Interviewer: The target is an ABM domain-containing protein from Actinomycetes: MSYCAEIVRFTLADSDVDTFLARRQDAIKEVKAAHPKLWSVPMCSRRADGRWVDVWIYETEEAAKTANADAANLPKFLAMVELLDNLDIEATHMPAGAVSPL

The starting nanobody, numbered sequentially along its chain, is: QVQLQESGGGLVQAGGSLRLSCTTSGFTSNLYYMSWFRQAPGEEREFVGEIPAFTDYARYADSVKGRFTISRDNAKNTFYLQMNSLKTEDTAVYYCARRLVLLNDPYNPANYDPWGQGTQVTVSS

Here is the predicted structure of the unmutated complex.
């Protein structure tokens, strides 16, 4: 079994960054409560070219699929994604051995 | 203007396969689901399955699970419905339709706008 690391890419207006980050905190809590196999949300970074990368890790690919299919029932998550343009979510396979806590 | 156009329908023998396409134009946001519905004569439109425009995580009605596959090709602005192991009860007009992410009932046709014009699939025994 391996984790599903969702690599989330998007663009975001500079004026929306603080609102996005606040809504993201609420969305993480909401998704974790409804989908307890959300394992970790370790980073959210803006690249030098201004595009954003966010990473959401689920215990399995099936858990990631289930959470995404439930999005209409997750108003805090929807409020977060409303701020985003050019949203793309790439599912990747993350072996357990790739976890490297400090 | 936001538009959808289906293609790829036709006549096929039971057990056969067919691939439908849904081409989009005029879309400026990808915060939506693309869904496939079908309608047999005298019946209401029936949900077949859907895929978010921003992931590859498709879901399906129980009646087609394991036989049908939905995919997308963003470079071509196109969504696909691959239909395998076709049965005569799959005979219908097939539609693609857009549901915005805020509309939370995927089974309600009223939550979809726009709709394509439809493409006929006929499965003969």
């Amino acid at each position: 079994m391996s984790y599903c690391a969702e690599i989330v890419r998007f663009t975001l207006a500079d004026s929306d960054v603080d609102t996005f980050l606040a809504r993201r905190q609420d969305a993480i809590k909401e998704v974790k409560a409804a989908h307890p196999k959300l394992w970790s949300v370790p980073m959210c970074s803006r690249r030098a070219d201004g595009r954003w990368v966010d990473v959401w890790i689920y215990e399995t690919e099936e858990a990631a699929k289930t959470a995404n299919a439930d999005a209409a029932n997750l108003p805090k998550f929807l409020a977060m994604v409303e701020l985003l343009d050019n949203l793309d979510i790439e599912a990747t396979h993350m072996p357990a051995g790739a976890v490297s806590p400090l | 203007q936001v538009q959808l156009q289906e293609s790829g329908g036709g006549l096929v023998q039971a057990g056969g396969s067919l691939r439908l396409s849904c081409t989009t134009s005029g879309f400026t946001s990808n915060l939506y689901y693309m869904s496939w519905f079908r309608q047999a004569p005298g019946e209401e439109r029936e949900f077949v399955g859907e895929i978010p425009a921003f992931t590859d995580y498709a879901r399906y009605a129980d009646s087609v699970k394991g036989r049908f596959t939905i995919s997308r090709d963003n470079a071509k602005n196109t969504f696909y419905l691959q239909m395998n192991s076709l049965k005569t009860e799959d005979t219908a007009v097939y539609y693609c339709a857009r549901r915005l992410v805020l509309l939370n009932d995927p089974y309600n046709p009223a939550n979809y706008d726009p709709w394509g014009q439809g493409t006929q699939v006929t499965v003969s025994s």

Designer: Every structure and binding outcome here is a computed prediction, not a measurement.

Interviewer: With the start as the reference, the first trial makes R99W and N104I in the binder's CDR3. R99 has no steady target contact, while N104 rests against target A72. What happens?

Designer: Computed binding goes down sharply, and no reliable pose emerges. Both changes trade polar side chains for hydrophobic ones, but their effects cannot be separated.

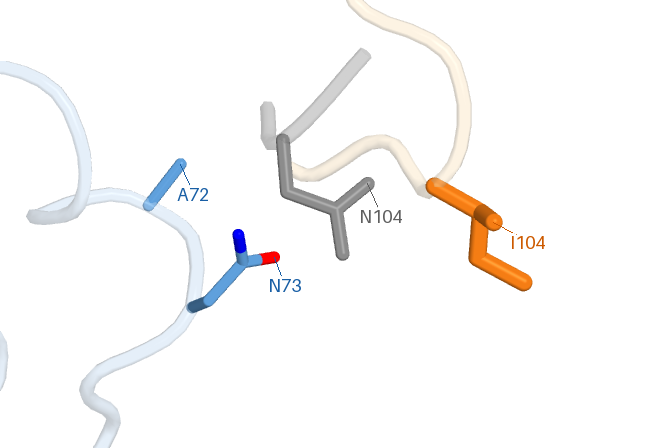
N104I overlaid on the earlier pose, with the old side chain gray, the new one orange, and target A72 and N73 blue. The close-ups each come from a single predicted structure, whose polar contacts are dashed; the text follows the consensus of the predictions, so the two can differ.

Interviewer: What about Y57Q with R99Y? In CDR2, Y57 hydrogen-bonds to target E6 and lies against A64, K65, N68 and A91.

Designer: The pair is far inferior by the score, with no dependable placement. Glutamine probably cannot cover the surface the ring does, though R99Y may also contribute.

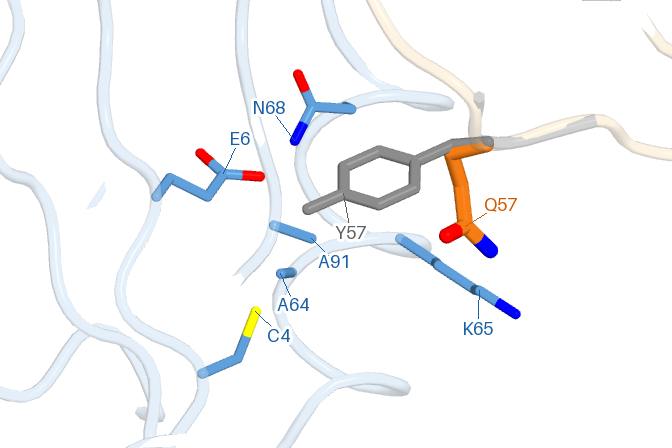
Y57Q overlaid on the earlier pose, near target E6, K65 and N68.

Interviewer: And F54V alone? This CDR2 phenylalanine sits against target L87 and I89, and their backbones pair through a hydrogen bond between F54 and I89.

Designer: Computed binding drops steeply, and the pose becomes uncertain. Valine is hydrophobic too, but likely too short to fill the ring's space.

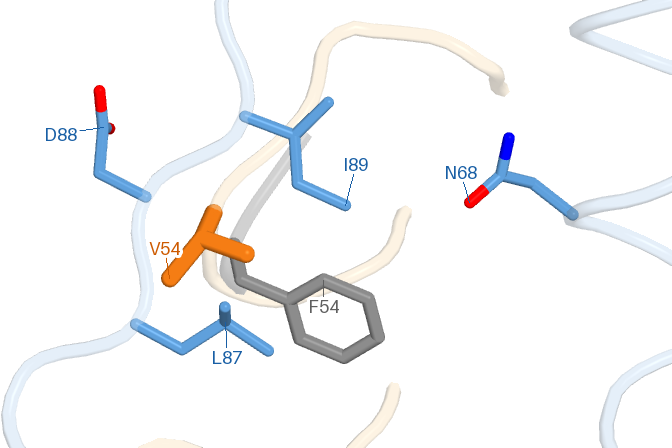
F54V overlaid on the earlier pose, beside target L87 and I89.

Interviewer: How does N104Y fare, replacing the asparagine that touches target A72?

Designer: By the score it is far inferior. No trustworthy complex is predicted; a bulky, rigid ring may fit poorly against this target loop.

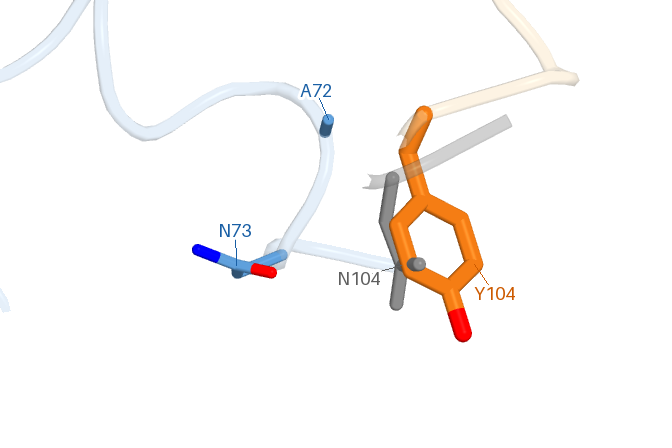
N104Y beside target A72 and N73.

Interviewer: Suppose F54S and Y57N come together, replacing the rings on target L87 and I89 and around E6 and K65?

Designer: Computed binding goes far down, leaving no settled pose. Small polar side chains presumably give up much of CDR2's packing, although neither change is isolated.

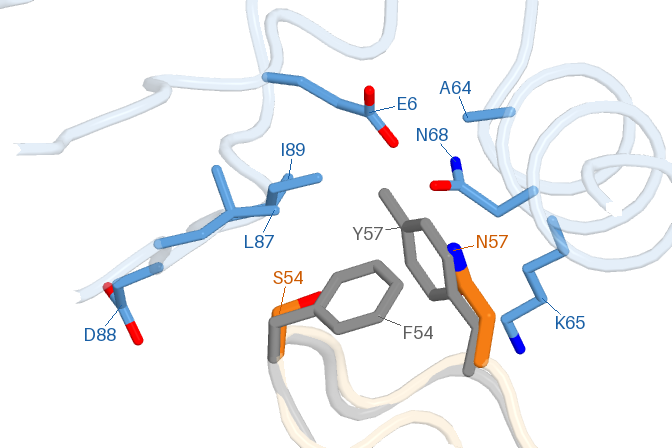
F54S and Y57N overlaid on the earlier pose, with target E6, K65, L87 and I89.

Interviewer: Next are N30D and V101P. In CDR1, N30 hydrogen-bonds to the backbone of target L87; in CDR3, V101 only grazes target A72 and L78.

Designer: That variant is inferior by the score, and its placement is unclear. Aspartate lacks asparagine's hydrogen-bond donor, and proline restricts the backbone, so either could be responsible.

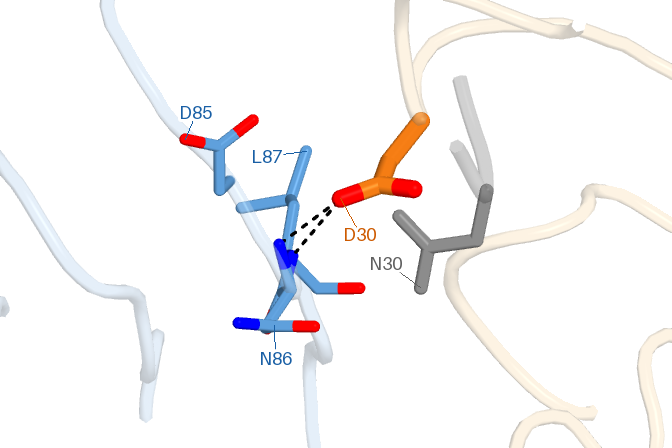
N30D near target D85, N86 and L87.

Interviewer: What does V101L do to that glancing contact with target A72 and L78?

Designer: Computed binding goes up greatly, and this becomes the reference. L101 settles against target A71 and L78, while binder L102 loses its packing on L78. The longer side chain probably reaches a hydrophobic patch that valine only skims.

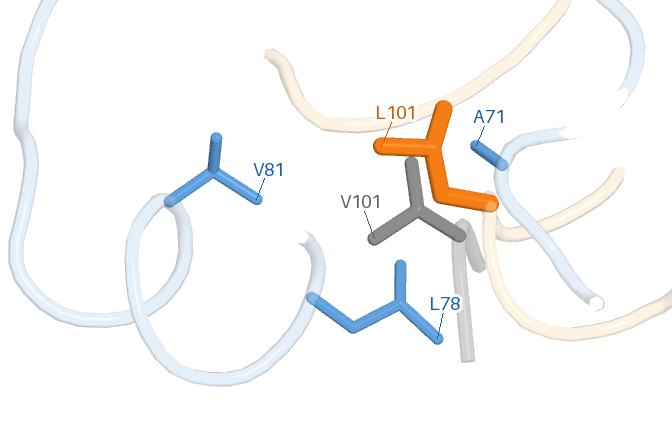
V101L with target A71, L78 and V81.

Interviewer: Keeping L101, the next trial makes L31Y in CDR1, where leucine contacts target V81 and L87.

Designer: It is far inferior to the reference by the score, with no convincing pose. This nonpolar spot may lack room for tyrosine's ring and hydroxyl.

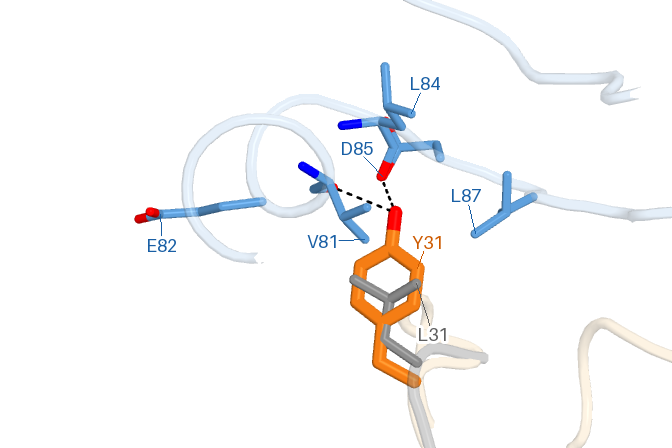
L31Y near target V81, L84 and L87.

Interviewer: What about S29R in CDR1 with A58T in CDR2? Neither original residue touches the target consistently.

Designer: Computed binding goes up, so both enter the reference. R29 forms a salt bridge with target D85 and hydrogen-bonds to the backbones of E82 and L84. T58 makes no steady contact, and the binder's framework R72 loses a salt bridge to target D88. Arginine plausibly suits this acidic stretch, but the gain belongs to the pair.

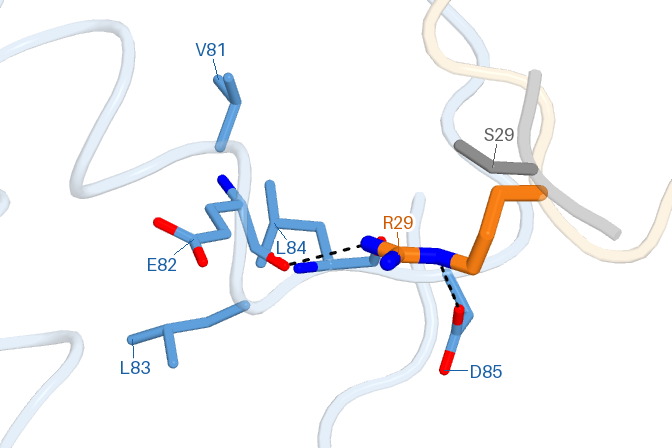
S29R with target E82, L84 and D85.

Interviewer: Then come L101R and L102D. L101 lies against target A71 and L78, while L102 brushes A72 and L78.

Designer: The result is far inferior by the score, and the binder cannot be placed reliably. Putting charges against a hydrophobic patch is probably costly.

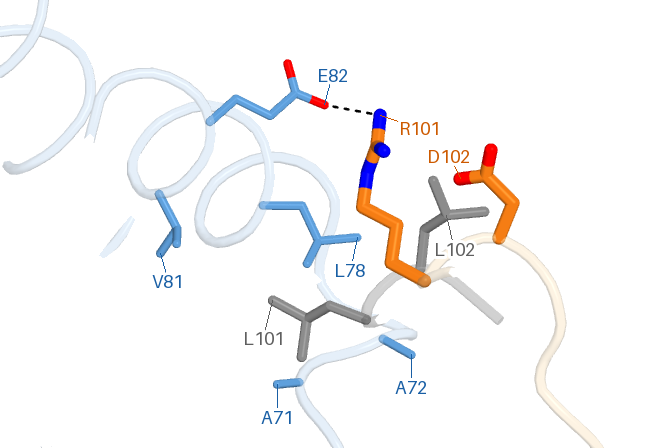
L101R and L102D near target A71, A72 and L78.

Interviewer: And Y57W with L101F? Tyrosine supplies the hydrogen bond to target E6, and leucine the packing on A71 and L78.

Designer: Computed binding falls a long way. W57 still contacts target A64, K65, N68 and A91 but loses E6, and binder T55 stops packing against target I89. F101 reaches target F77 and V81 as well as A71 and L78. Losing E6 may outweigh that broader contact, or the larger rings may shift the fit.

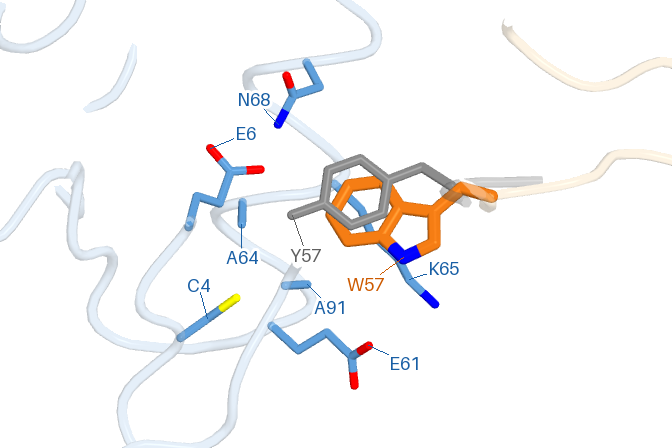
Y57W among target E6, A64, K65, N68 and A91.

Interviewer: What follows from R29L, replacing the arginine that engages target D85 and the backbones of E82 and L84?

Designer: A large drop in computed binding, with no credible pose. Leucine's side chain offers neither charge nor hydrogen bonds, which suggests that arginine's polar contacts matter.

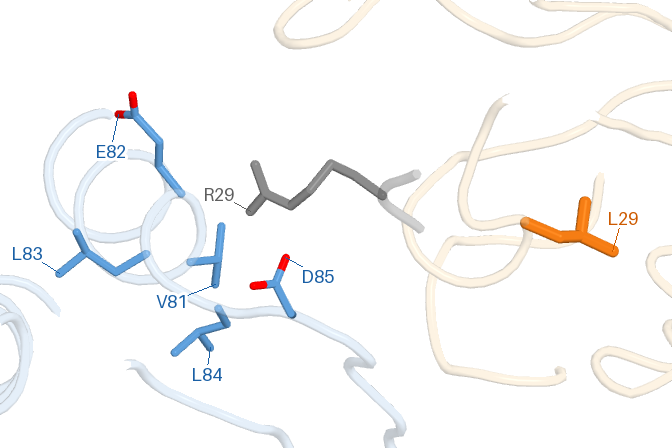
R29L overlaid on the earlier pose, near target E82, L84 and D85.

Interviewer: Consider T55S with N104K. In CDR2, T55 touches target I89 and hydrogen-bonds to its backbone. N104 touches target A72 and, in this reference, hydrogen-bonds to N73.

Designer: This pair is superior by the score and is carried forward. Both hydrogen bonds disappear, but S55 still rests on target I89, and K104 lies along A72 and N73. Binder T58 gains a backbone hydrogen bond to target K65, and binder R72 regains its bridge to target D88. A subtle reseating may explain the gain, though neither change can take sole credit.

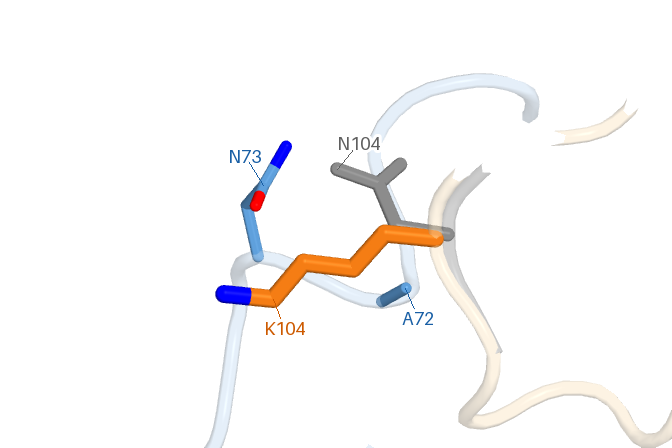
N104K beside target A72 and N73.

Interviewer: How about L102I, where leucine lightly touches target A72 and L78?

Designer: Computed binding is about level, so the reference stays. I102 packs against target L78, apparently adding little.

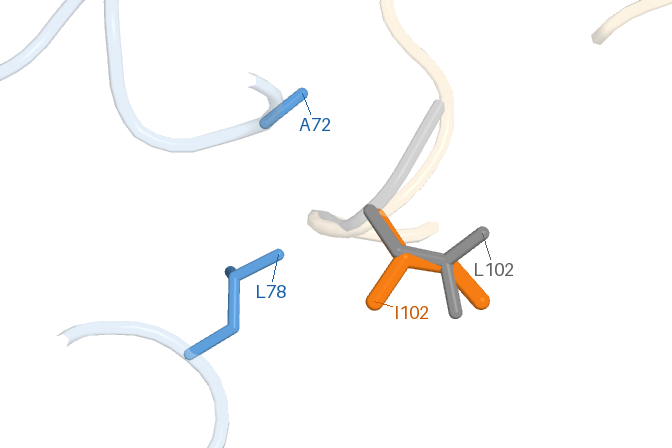
L102I with target A72 and L78.

Interviewer: Now Y57Q comes with K104D. Y57 spans the target surface around E6 and K65, and K104 meets target A72 and N73.

Designer: By the score, this is far inferior. Q57 touches target K65 and hydrogen-bonds to N68 but loses E6, A64 and A91, while D104 hardly reaches its loop. The reference's links from binder R29, T58 and R72 to target E82, K65 and D88 also suffer: both salt bridges and the K65 hydrogen bond go. The damage seems to spread beyond the changed positions.

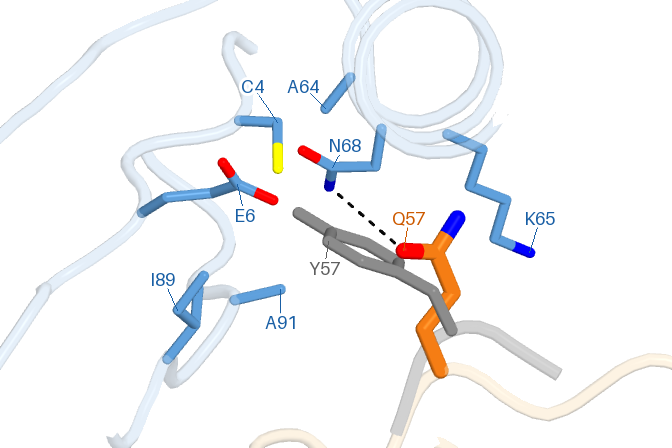
Y57Q with target E6, K65 and N68.

Interviewer: What of N30E with L103F? N30 contacts target N86 and L87, hydrogen-bonding to the latter's backbone; L103, in CDR3, skims target A72.

Designer: Computed binding goes down heavily. E30 has no steady contact, and F103 remains marginal. Binder R29 also loses its salt bridge to target E82 and its hydrogen bond to L84. A negative charge near this acidic stretch may displace CDR1, though L103F could contribute.

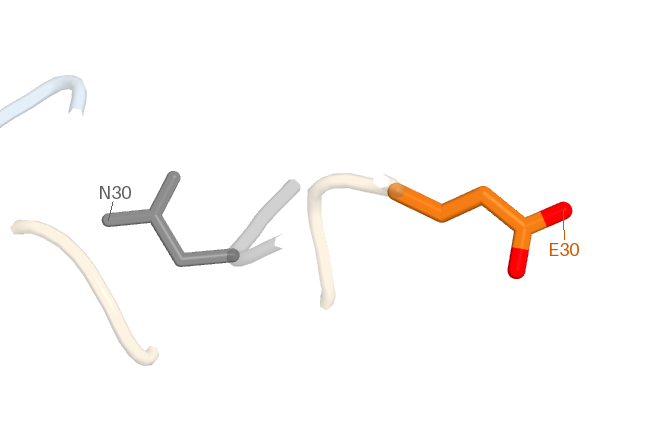
N30E with the old binder overlaid on the new pose and no target residue near enough to draw.

Interviewer: And L102V, at that light contact with target A72 and L78?

Designer: It roughly ties by the score and is not kept. V102 rests against target L78; the position seems indifferent among these aliphatic side chains.

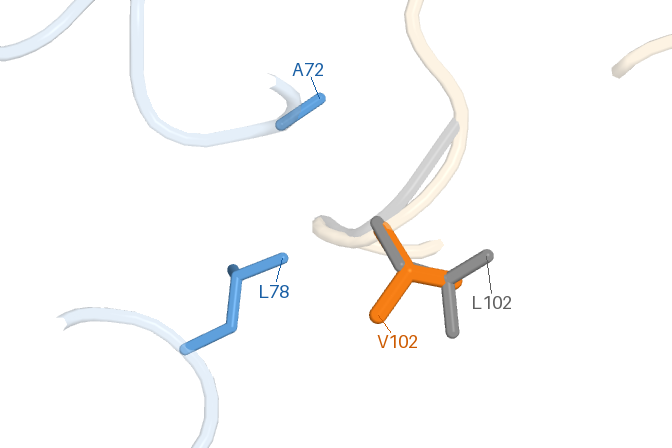
L102V beside target A72 and L78.

Interviewer: What happens with Y57Q and L101S, replacing the ring at target E6 and the leucine on A71 and L78?

Designer: Computed binding goes down markedly, and no pose is well supported. Removing packing from CDR2 and CDR3 together is the likely cause.

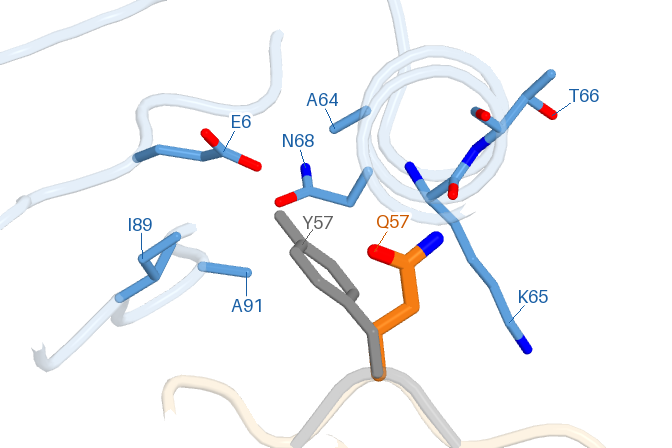
Y57Q overlaid on the earlier pose, near target E6, A64, K65 and N68.

Interviewer: Which design ranks highest overall?

Designer: The one carrying S29R, T55S, A58T, V101L and N104K, which has a confidently predicted interface and is far superior to the start by the score: QVQLQESGGGLVQAGGSLRLSCTTSGFTRNLYYMSWFRQAPGEEREFVGEIPAFSDYTRYADSVKGRFTISRDNAKNTFYLQMNSLKTEDTAVYYCARRLLLLKDPYNPANYDPWGQGTQVTVSS

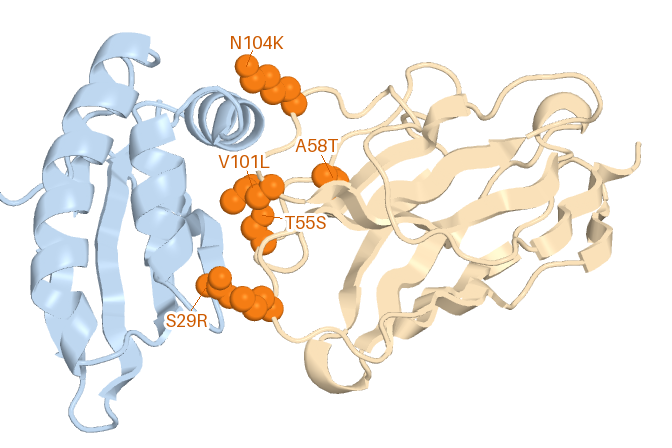
The final complex, with the target pale blue, the binder pale orange, and side chains differing from the start as orange spheres.

Interviewer: What does this target want from a binder?

Designer: The predictions favor aromatic CDR2 anchors: F54 against target L87 and I89, and Y57 covering A64, K65, N68 and A91 while hydrogen-bonding to E6. In CDR1, they favor arginine at 29 facing target E82 and D85, with asparagine at 30 and leucine at 31 on target L87. In CDR3, leucine at 101, against target A71 and L78, gives the clearest single gain. S55 and K104 are favored as a pair, binder T58 and R72 add polar contacts, and position 102 accepts leucine, isoleucine or valine.

They disfavor shrinking binder F54, putting leucine at 29, or placing tyrosine at 31 or 104. With less certainty, because the changes come in pairs, they also argue against replacing Y57, aromatics at 99, acids at 30, 102 or 104, and proline or a charged, polar or aromatic side chain at 101.